The starting design was an antibody Fv modelled against a mostly helical face of a ribosome modulation factor-related protein from Gammaproteobacteria. All structures and binding outcomes here were computed, not measured.

Target sequence: MNIKEIDQPKWSLETLNKAYRKGYLFGLSGESNTHCPYQSEVIAAAWEAGWMDGTTAATDASRQTAIA

Starting design: VH: QVQLVQSGAEVKKPGSSVKVSCKASGYTFSRQFISWVRQAPGQGLEYLGIIVAHAGAANYNEKFKGRVTITADKSTSTAYMELSSLRSEDTAVYYCARSLLNVGGPPPALDVWGQGTMVTVSS VL: DVVMTQSPLSLPVTLGQPASISCRSSQSVLGSEGYNLLYWFQQRPGQSPRRLIYEASNRDSGVPDRFSGSGSGTDFTLKISRVEAEDVGVYYCMQSKQLPLTFGQGTKLEIK

This is the structural model for those sequences.
Amino acid sequence: MNIKEIDQPKWSLETLNKAYRKGYLFGLSGESNTHCPYQSEVIAAAWEAGWMDGTTAATDASRQTAIA
Amino acid sequence: QVQLVQSGAEVKKPGSSVKVSCKASGYTFSRQFISWVRQAPGQGLEYLGIIVAHAGAANYNEKFKGRVTITADKSTSTAYMELSSLRSEDTAVYYCARSLLNVGGPPPALDVWGQGTMVTVSS
Amino acid sequence: DVVMTQSPLSLPVTLGQPASISCRSSQSVLGSEGYNLLYWFQQRPGQSPRRLIYEASNRDSGVPDRFSGSGSGTDFTLKISRVEAEDVGVYYCMQSKQLPLTFGQGTKLEIK
Repeated sequence: MNIKEIDQPKWSLETLNKAYRKGYLFGLSGESNTHCPYQSEVIAAAWEAGWMDGTTAATDASRQTAIA
Repeated sequence: QVQLVQSGAEVKKPGSSVKVSCKASGYTFSRQFISWVRQAPGQGLEYLGIIVAHAGAANYNEKFKGRVTITADKSTSTAYMELSSLRSEDTAVYYCARSLLNVGGPPPALDVWGQGTMVTVSS
Repeated sequence: DVVMTQSPLSLPVTLGQPASISCRSSQSVLGSEGYNLLYWFQQRPGQSPRRLIYEASNRDSGVPDRFSGSGSGTDFTLKISRVEAEDVGVYYCMQSKQLPLTFGQGTKLEIK
């Protein structure tokens, strides 16, 4: 039985995008992905995607600075 | 160039299942939400569900509860929609379309569409 | 669910004349950040839908400036200032304020 198919709280694209943005800012600042503030599996997934992208952006910026 | 390329047309018998694929290219799969929308001949657009590609978490239109399953495979950047217990009224073109998460505002909903997959259900 | 109601459902237009399509939502599609989460799509005969307008009034890249969107809250309009032959097709509004995503019934634009 997949619990996410039963009466789960509704979410929206706006809610997911807000979570993504928060995760992005955390990753960009170097914070750990263990700080995800969301309990919902779907919303937390958007946050983690943001965190991954923000971490990558921070890494790329460090490379450009080191090369210059 | 972001593209969504869908699997080919299918002819199915009532009571069977169909699984349509949607391969994304030209962009990071982890930031994509893939929606599935269908269109019966001469009819409008109908939402089936959406998947968060990175985590594989999906939400479904309650109209299709129990018959639709949406999945994703990160290694191939491919989303899938499976519709079971097919009926003649499930004859439609099935589209995938993306919504991309972004930092600077609301996501652009359904900005890129696949070419569509015709599913014909007949005895 | 948010019900999206379009009018008219059939819109015959003389080439070069304006066209106007209405979309009304059963509840506000205004997001918490002040964006109207309302979109317009064009589906030409035999093609996949194409997004024209996002967030009620912004044209997508490559969309001619004869297309414009307006409205807020529950009442929205798509306008074509001078209809061309290539504009033939079905136009849909859609809301993303909440799931499920819901579309209007479609407006079929034809040249008379």

Binder residues carry H: for the heavy chain or L: for the light, and target residues have no prefix. Numbering is sequential along each chain.

CDR-H3 lay along the helix bearing Leu13 to Tyr24, with H:Leu101 against Leu16, Asn17 and Tyr20, and with backbone hydrogen bonds to Asn17 and Arg21. CDR-H2 met Val42, Ala45 and Met52, while H:Arg31 of CDR-H1 reached Tyr20 and Asp53. CDR-L1 faced the charged Glu14, Lys18 and Arg21. Trp11, in a target loop, rested against H:Ile50, H:Asn59 and L:Leu99. Each trial was built on and compared with the baseline, the best design up to that point.

Trial 1. Given H:Leu101→His + L:Gly31→Ile + L:Leu99→Met, the variant was expected to bind about as well as the baseline. The more polar histidine kept Tyr20 but let go of Leu16 and Asn17, and neighbouring backbone hydrogen bonds to Asn17 and Arg21 disappeared. L:Met99 in CDR-L3 added Ser12 to its Trp11 contact, L:Glu33 gained a salt bridge to Lys18, and L:Ile31 only grazed Glu14, as glycine had. Gains and losses may have cancelled, and nothing was kept.

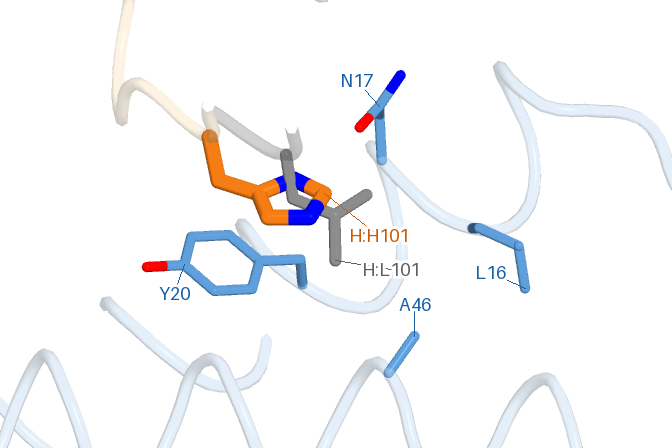
H:Leu101→His, with the old side chain in gray, the new in orange, and target residues Leu16, Asn17, Tyr20 and Ala46 in blue. Dashes in these pictures mark polar contacts in a single prediction; the description keeps to bonds found in a majority of the models.

Trial 2 was H:Ala55→Tyr + H:Leu101→Arg + L:Leu37→Arg. Predicted outcome: a large loss of affinity. The original residues had lain against Ala45, the Leu16/Asn17/Tyr20 patch and Glu14, respectively. The variant could not be placed reliably on the target, so there were no new contacts to read. Charge on a largely nonpolar patch or crowding at Ala45 were possible causes, neither tested alone. The baseline stood.

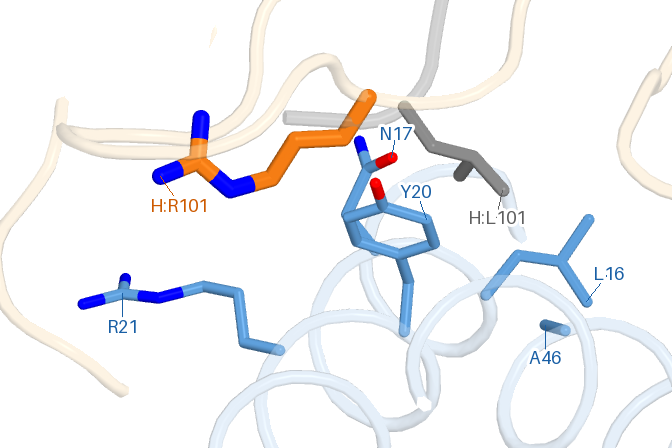
H:Leu101→Arg with target residues Leu16, Asn17, Tyr20, Arg21 and Ala46.

Trial 3. Affinity annotation (L:Leu37→Val): no clear predicted departure from the baseline. Leucine in CDR-L1 had leaned on Glu14, whereas the shorter valine made no lasting contact with the target. That contact apparently contributed little. The substitution was not kept.

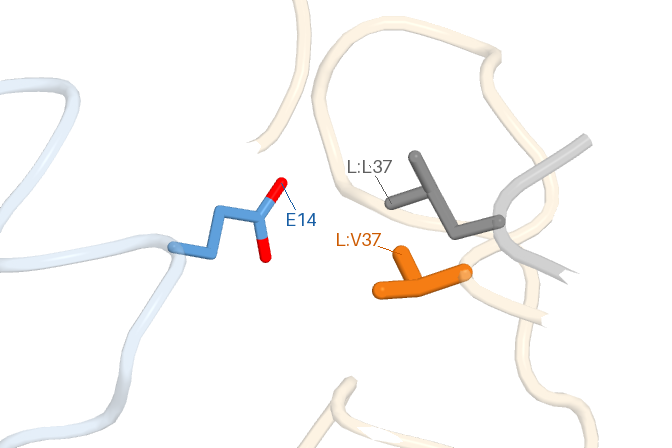
L:Leu37→Val with target residue Glu14.

Trial 4. Flag on L:Ser96→Trp: modelled affinity was essentially unchanged. Serine in CDR-L3 had scarcely reached Leu13, and the much larger indole settled against it. The added nonpolar contact brought no evident benefit, for reasons the contacts did not reveal, and serine stayed.

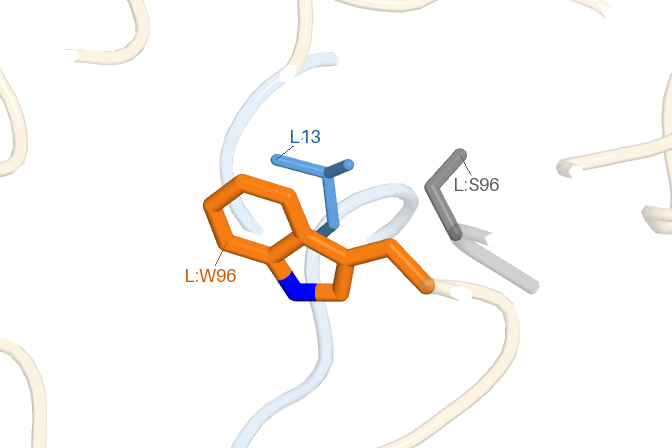
L:Ser96→Trp with target residue Leu13.

Trial 5. On a quick pass, H:Val52→Phe seemed to help predicted binding greatly. Valine in CDR-H2 had only brushed Val42 and Ala45, while phenylalanine lay against Ala45 and Ala46. Alanines leave a shallow nonpolar surface on a helix, and the ring probably filled space that valine could not. Nearby, H:Phe33 gained Trp11 and H:Ile50 gained Leu13, although H:Arg31 lost its salt bridge to Asp53. This variant became the baseline.

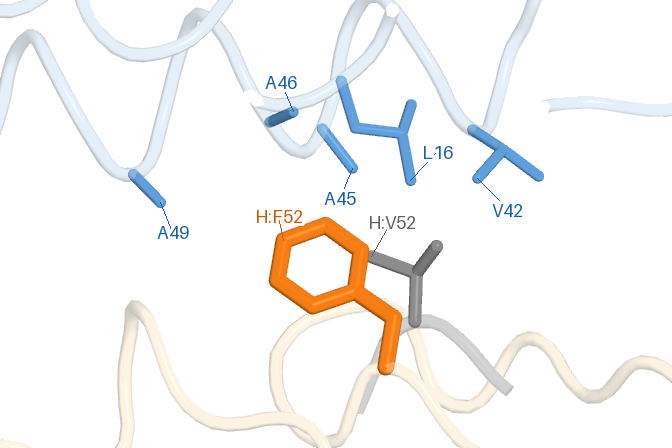
H:Val52→Phe with target residues Leu16, Val42, Ala45, Ala46 and Ala49.

Trial 6. Against the baseline, H:Ser30→Arg + H:Leu101→Phe + H:Asn102→Thr was predicted to make the Fv a better binder. Serine in CDR-H1 had hardly reached Ala49 and Asp53. Arginine laid its long side chain on Ala49 and Met52 and formed a salt bridge with Asp53. H:Phe101 kept leucine's partners and extended to Ala46, while H:Thr102 preserved the backbone hydrogen bond to Asn17. Both the charge pair and the fuller packing were plausible contributors, but this trial could not separate them. All three substitutions were carried forward.

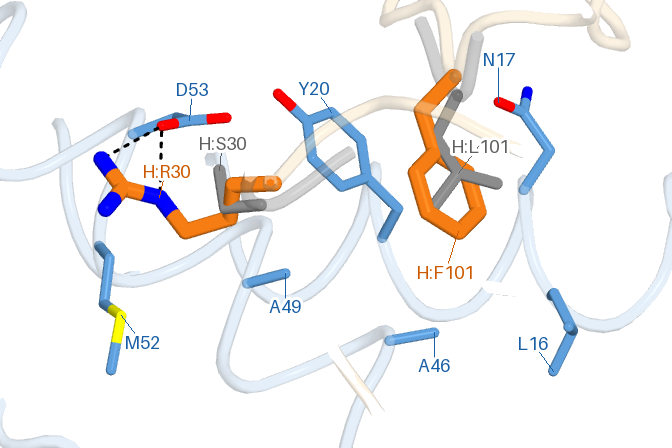
H:Leu101→Phe and H:Ser30→Arg with target residues Leu16, Asn17, Tyr20, Ala46, Ala49, Met52 and Asp53.

Trial 7. Given H:Phe52→Tyr + H:Ala57→Gly + H:Phe101→Tyr, the variant was expected to fall short of the baseline in binding. Both tyrosines retained the phenylalanine contacts, and H:Tyr52 added a hydrogen bond to the Ala45 backbone. Without its methyl group, H:57 nearly lost Val42. The cost may have come from stripping water off the hydroxyls at largely nonpolar sites, or from a looser CDR-H2. The set was dropped.

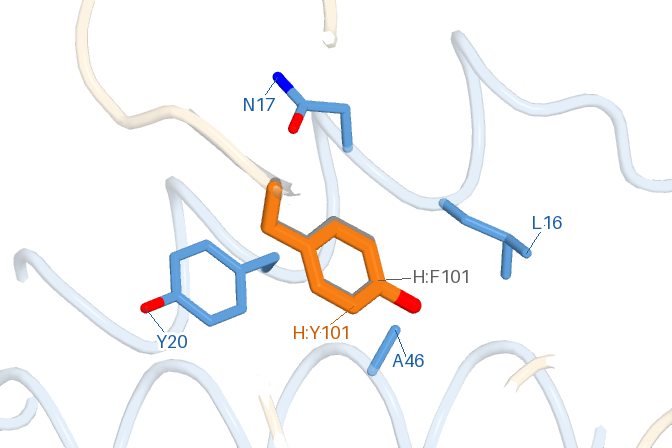
H:Phe101→Tyr with target residues Leu16, Asn17, Tyr20 and Ala46.

Trial 8 was H:Arg30→Phe + H:Gly105→Met + L:Gly31→Leu. Predicted outcome: loss of affinity. H:Phe30 covered Ala49, Met52 and Asp53 but could not pair with the carboxylate, and H:Arg31 took over that salt bridge while leaving Tyr20. H:Met105 in CDR-H3 merely skimmed Arg21. L:Leu31 pressed against Glu14, but its neighbour L:Ser32 lost a backbone hydrogen bond there. The new packing seemed a poor exchange for these disturbances, and the baseline was retained.

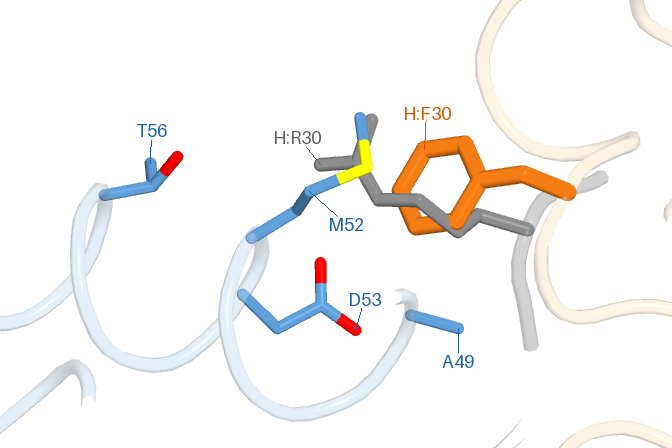
H:Arg30→Phe with target residues Ala49, Met52, Asp53 and Thr56.

Trial 9. Affinity annotation (H:Phe52→Val + H:Gly105→Pro + L:Leu99→Ser): a steep predicted decline from the baseline. Valine held Ala45 but not Ala46, and H:Ile50 lost Leu13. H:Pro105 only grazed Asn17, while L:Ser99 stayed on Trp11 and added a hydrogen bond between their backbones. In light of trial 5, removal of the H:52 ring was the likeliest cause, though the other substitutions may have contributed. None was kept.

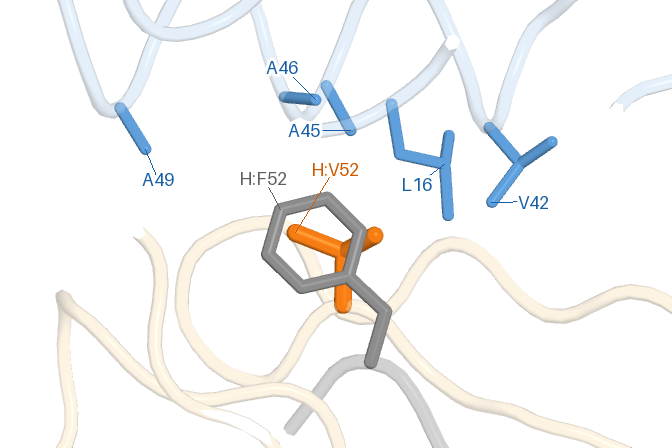
H:Phe52→Val with target residues Leu16, Val42, Ala45, Ala46 and Ala49.

Trial 10. Flag on H:Arg31→Tyr + H:His54→Trp + H:Gly105→Glu: a predicted affinity loss. H:Tyr31 sat on Ala49, whereas arginine had been on Tyr20. H:Trp54 rested on Ala45 and Met52, which histidine had only brushed, and H:Glu105 made a backbone hydrogen bond to Asn17. Meanwhile H:Arg30 lost its packing against Ala49 and Met52, suggesting that the new rings competed for surface already in use. The baseline did not change.

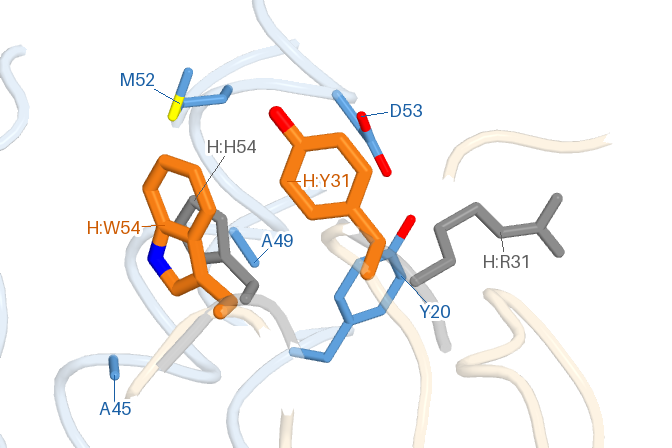
H:His54→Trp and H:Arg31→Tyr with target residues Tyr20, Ala45, Ala49, Met52 and Asp53.

Trial 11. On a quick pass, H:Thr102→Leu + L:Gly31→Leu + L:Leu37→His seemed to hurt modelled binding. H:Leu102 kept the backbone bond to Asn17. L:Leu31 moved onto Glu14, L:His37 fell away from it, and L:Ser32 lost its hydrogen bonds to Glu14 and Lys18. As in trial 8, leucine at L:31 coincided with a disturbed L:Ser32, though it was never tested alone and isoleucine had shown no such effect in trial 1. The variant was set aside.

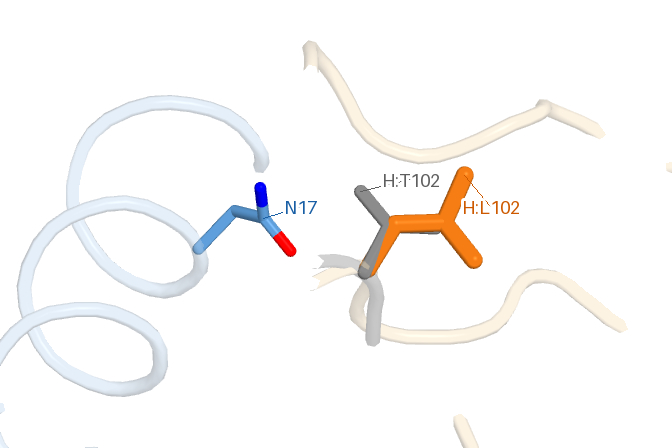
H:Thr102→Leu with target residue Asn17.

Trial 12. Against the baseline, H:Thr102→Asn was predicted to leave binding about the same. The hydrogen bond to Asn17 persisted, as suits a bond made through the backbone, and H:Val103 picked up Tyr20. This reversal suggested that the gain in trial 6 had come from H:Arg30, H:Phe101 or both. Threonine remained in the baseline.

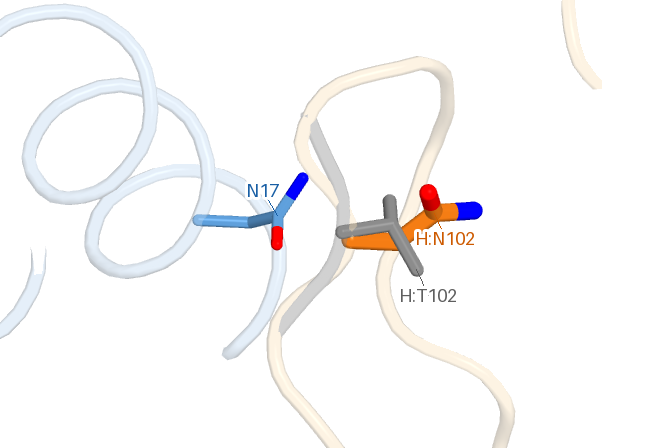
H:Thr102→Asn with target residue Asn17.

Trial 13. Given H:Phe101→Trp + H:Val103→Thr + L:Glu33→Asp, binding was expected to fall far short of the baseline. Tryptophan touched the same residues as phenylalanine, and threonine stayed on Tyr24. The shorter L:Asp33 kept the Arg21 salt bridge but lost Lys18 and the backbone bond to Glu14. Elsewhere, salt bridges formed to Asp53 and Glu14, while H:Arg31 left Tyr20 and H:Ile50 left Trp11. An oversized ring, a hydroxyl against Tyr24 or reduced reach in CDR-L1 could each have mattered. None was carried forward.

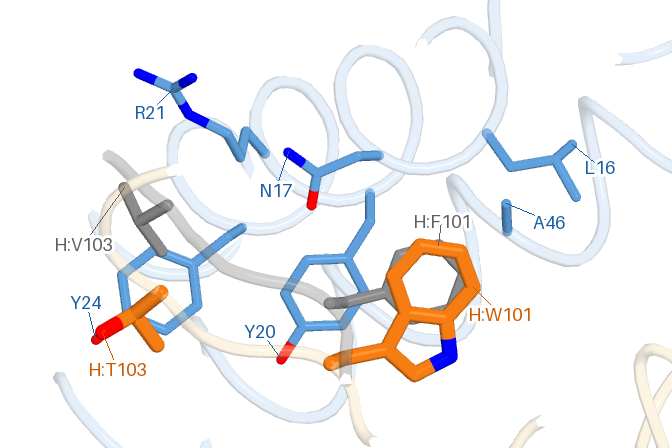
H:Phe101→Trp and H:Val103→Thr with target residues Leu16, Asn17, Tyr20, Arg21, Tyr24 and Ala46.

Trial 14 was H:His54→Tyr. Predicted outcome: little or no change in affinity. Histidine in CDR-H2 had hovered at the edge of Ala45, Ala49 and Met52, and tyrosine made firmer contact with Ala49. That small extra surface was apparently not enough by itself, and the baseline stood.

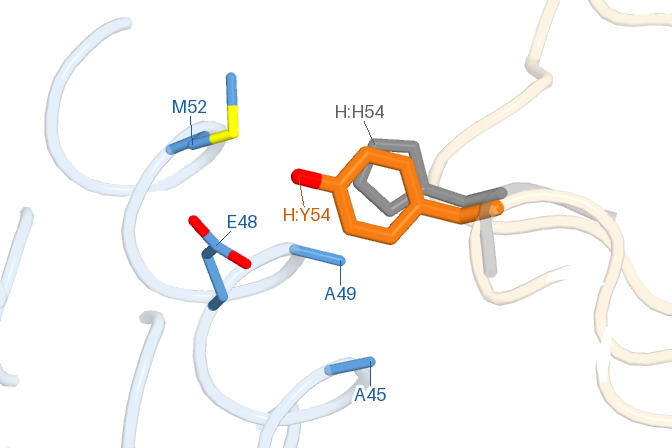
H:His54→Tyr with target residues Ala45, Glu48, Ala49 and Met52.

Trial 15. Affinity annotation (H:Phe52→Pro): a large computed decline from the baseline. Proline touched Trp11 in place of Ala45 and Ala46, while H:Ile50 lost Leu13 and H:Ala57 lost Val42. Uncovering the alanine surface was probably costly, and proline's constrained backbone may also have reshaped CDR-H2. Phenylalanine was retained.

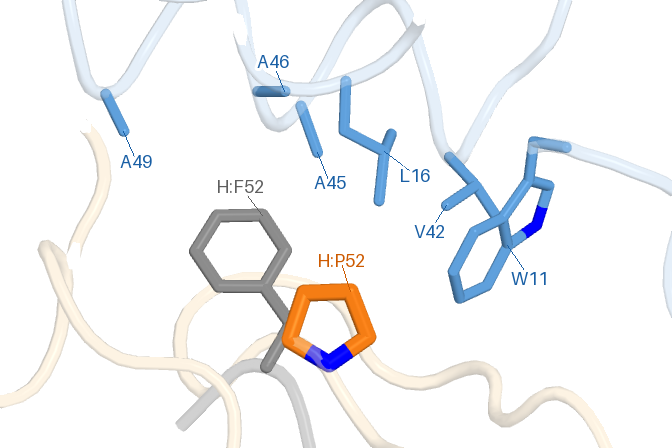
H:Phe52→Pro with target residues Trp11, Leu16, Val42, Ala45, Ala46 and Ala49.

Trial 16. Flag on H:His54→Tyr + H:Thr102→Asn + H:Pro107→Ile: a predicted affinity gain. H:Tyr54 lay on Ala49, H:Asn102 kept the backbone bond to Asn17, and H:Ile107 in CDR-H3 met Leu13 and Asn17 as proline had. H:Val103 gained Tyr20, and H:Ile50 lost Leu13. The first two substitutions had each been neutral alone, which pointed to isoleucine or to an effect of the combination. The contacts did not settle which. All three were kept.

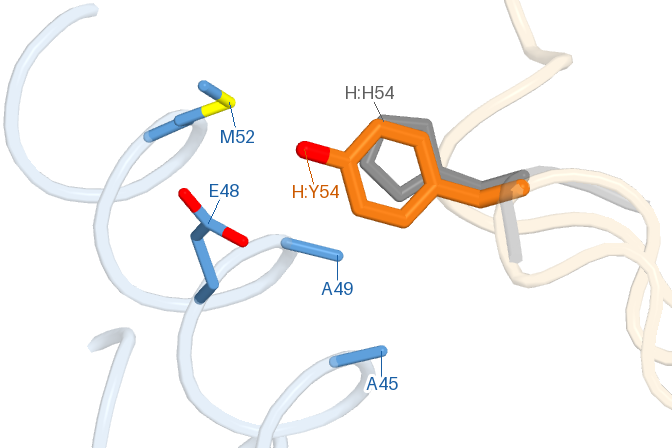
H:His54→Tyr with target residues Ala45, Glu48, Ala49 and Met52.

The trial 16 variant was the best overall, with a confidently modelled interface and far better predicted binding than the starting design. It differed from the start by H:Ser30→Arg + H:Val52→Phe + H:His54→Tyr + H:Leu101→Phe + H:Pro107→Ile, with H:102 back at asparagine.

Final design: VH: QVQLVQSGAEVKKPGSSVKVSCKASGYTFRRQFISWVRQAPGQGLEYLGIIFAYAGAANYNEKFKGRVTITADKSTSTAYMELSSLRSEDTAVYYCARSLFNVGGPIPALDVWGQGTMVTVSS VL: DVVMTQSPLSLPVTLGQPASISCRSSQSVLGSEGYNLLYWFQQRPGQSPRRLIYEASNRDSGVPDRFSGSGSGTDFTLKISRVEAEDVGVYYCMQSKQLPLTFGQGTKLEIK

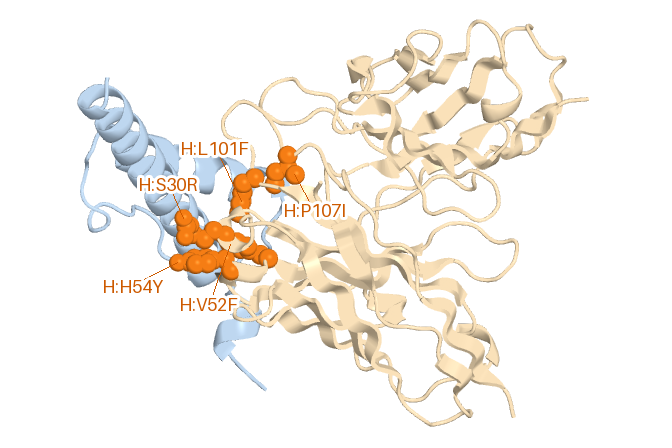
The final complex, with the target in pale blue, the binder in pale orange and side chains that differ from the start as orange spheres.

Against this target, the predictions most clearly favored phenylalanine at H:52, covering Ala45 and Ala46. On evidence from combined substitutions, they also favored phenylalanine at H:101 across Leu16, Asn17, Tyr20 and Ala46, and a long cationic side chain at H:30 that could lie over Ala49 and Met52 while pairing with Asp53. Isoleucine at H:107 was favored in company with H:Tyr54 and H:Asn102. Around this core, the best design retained nonpolar cover for Trp11, CDR-H3 backbone bonds to Asn17 and Arg21, and the polar L:Ser32 and L:Glu33 facing Glu14, Lys18 and Arg21.

The predictions argued most strongly against valine or proline at H:52. With less certainty, because these came in groups, they disfavored arginine, tyrosine or tryptophan at H:101, bulky rings replacing or crowding H:Arg30, and CDR-L1 substitutions that disturbed its hydrogen bonds. Extra contact alone, as at L:96 or H:54, did not improve predicted binding.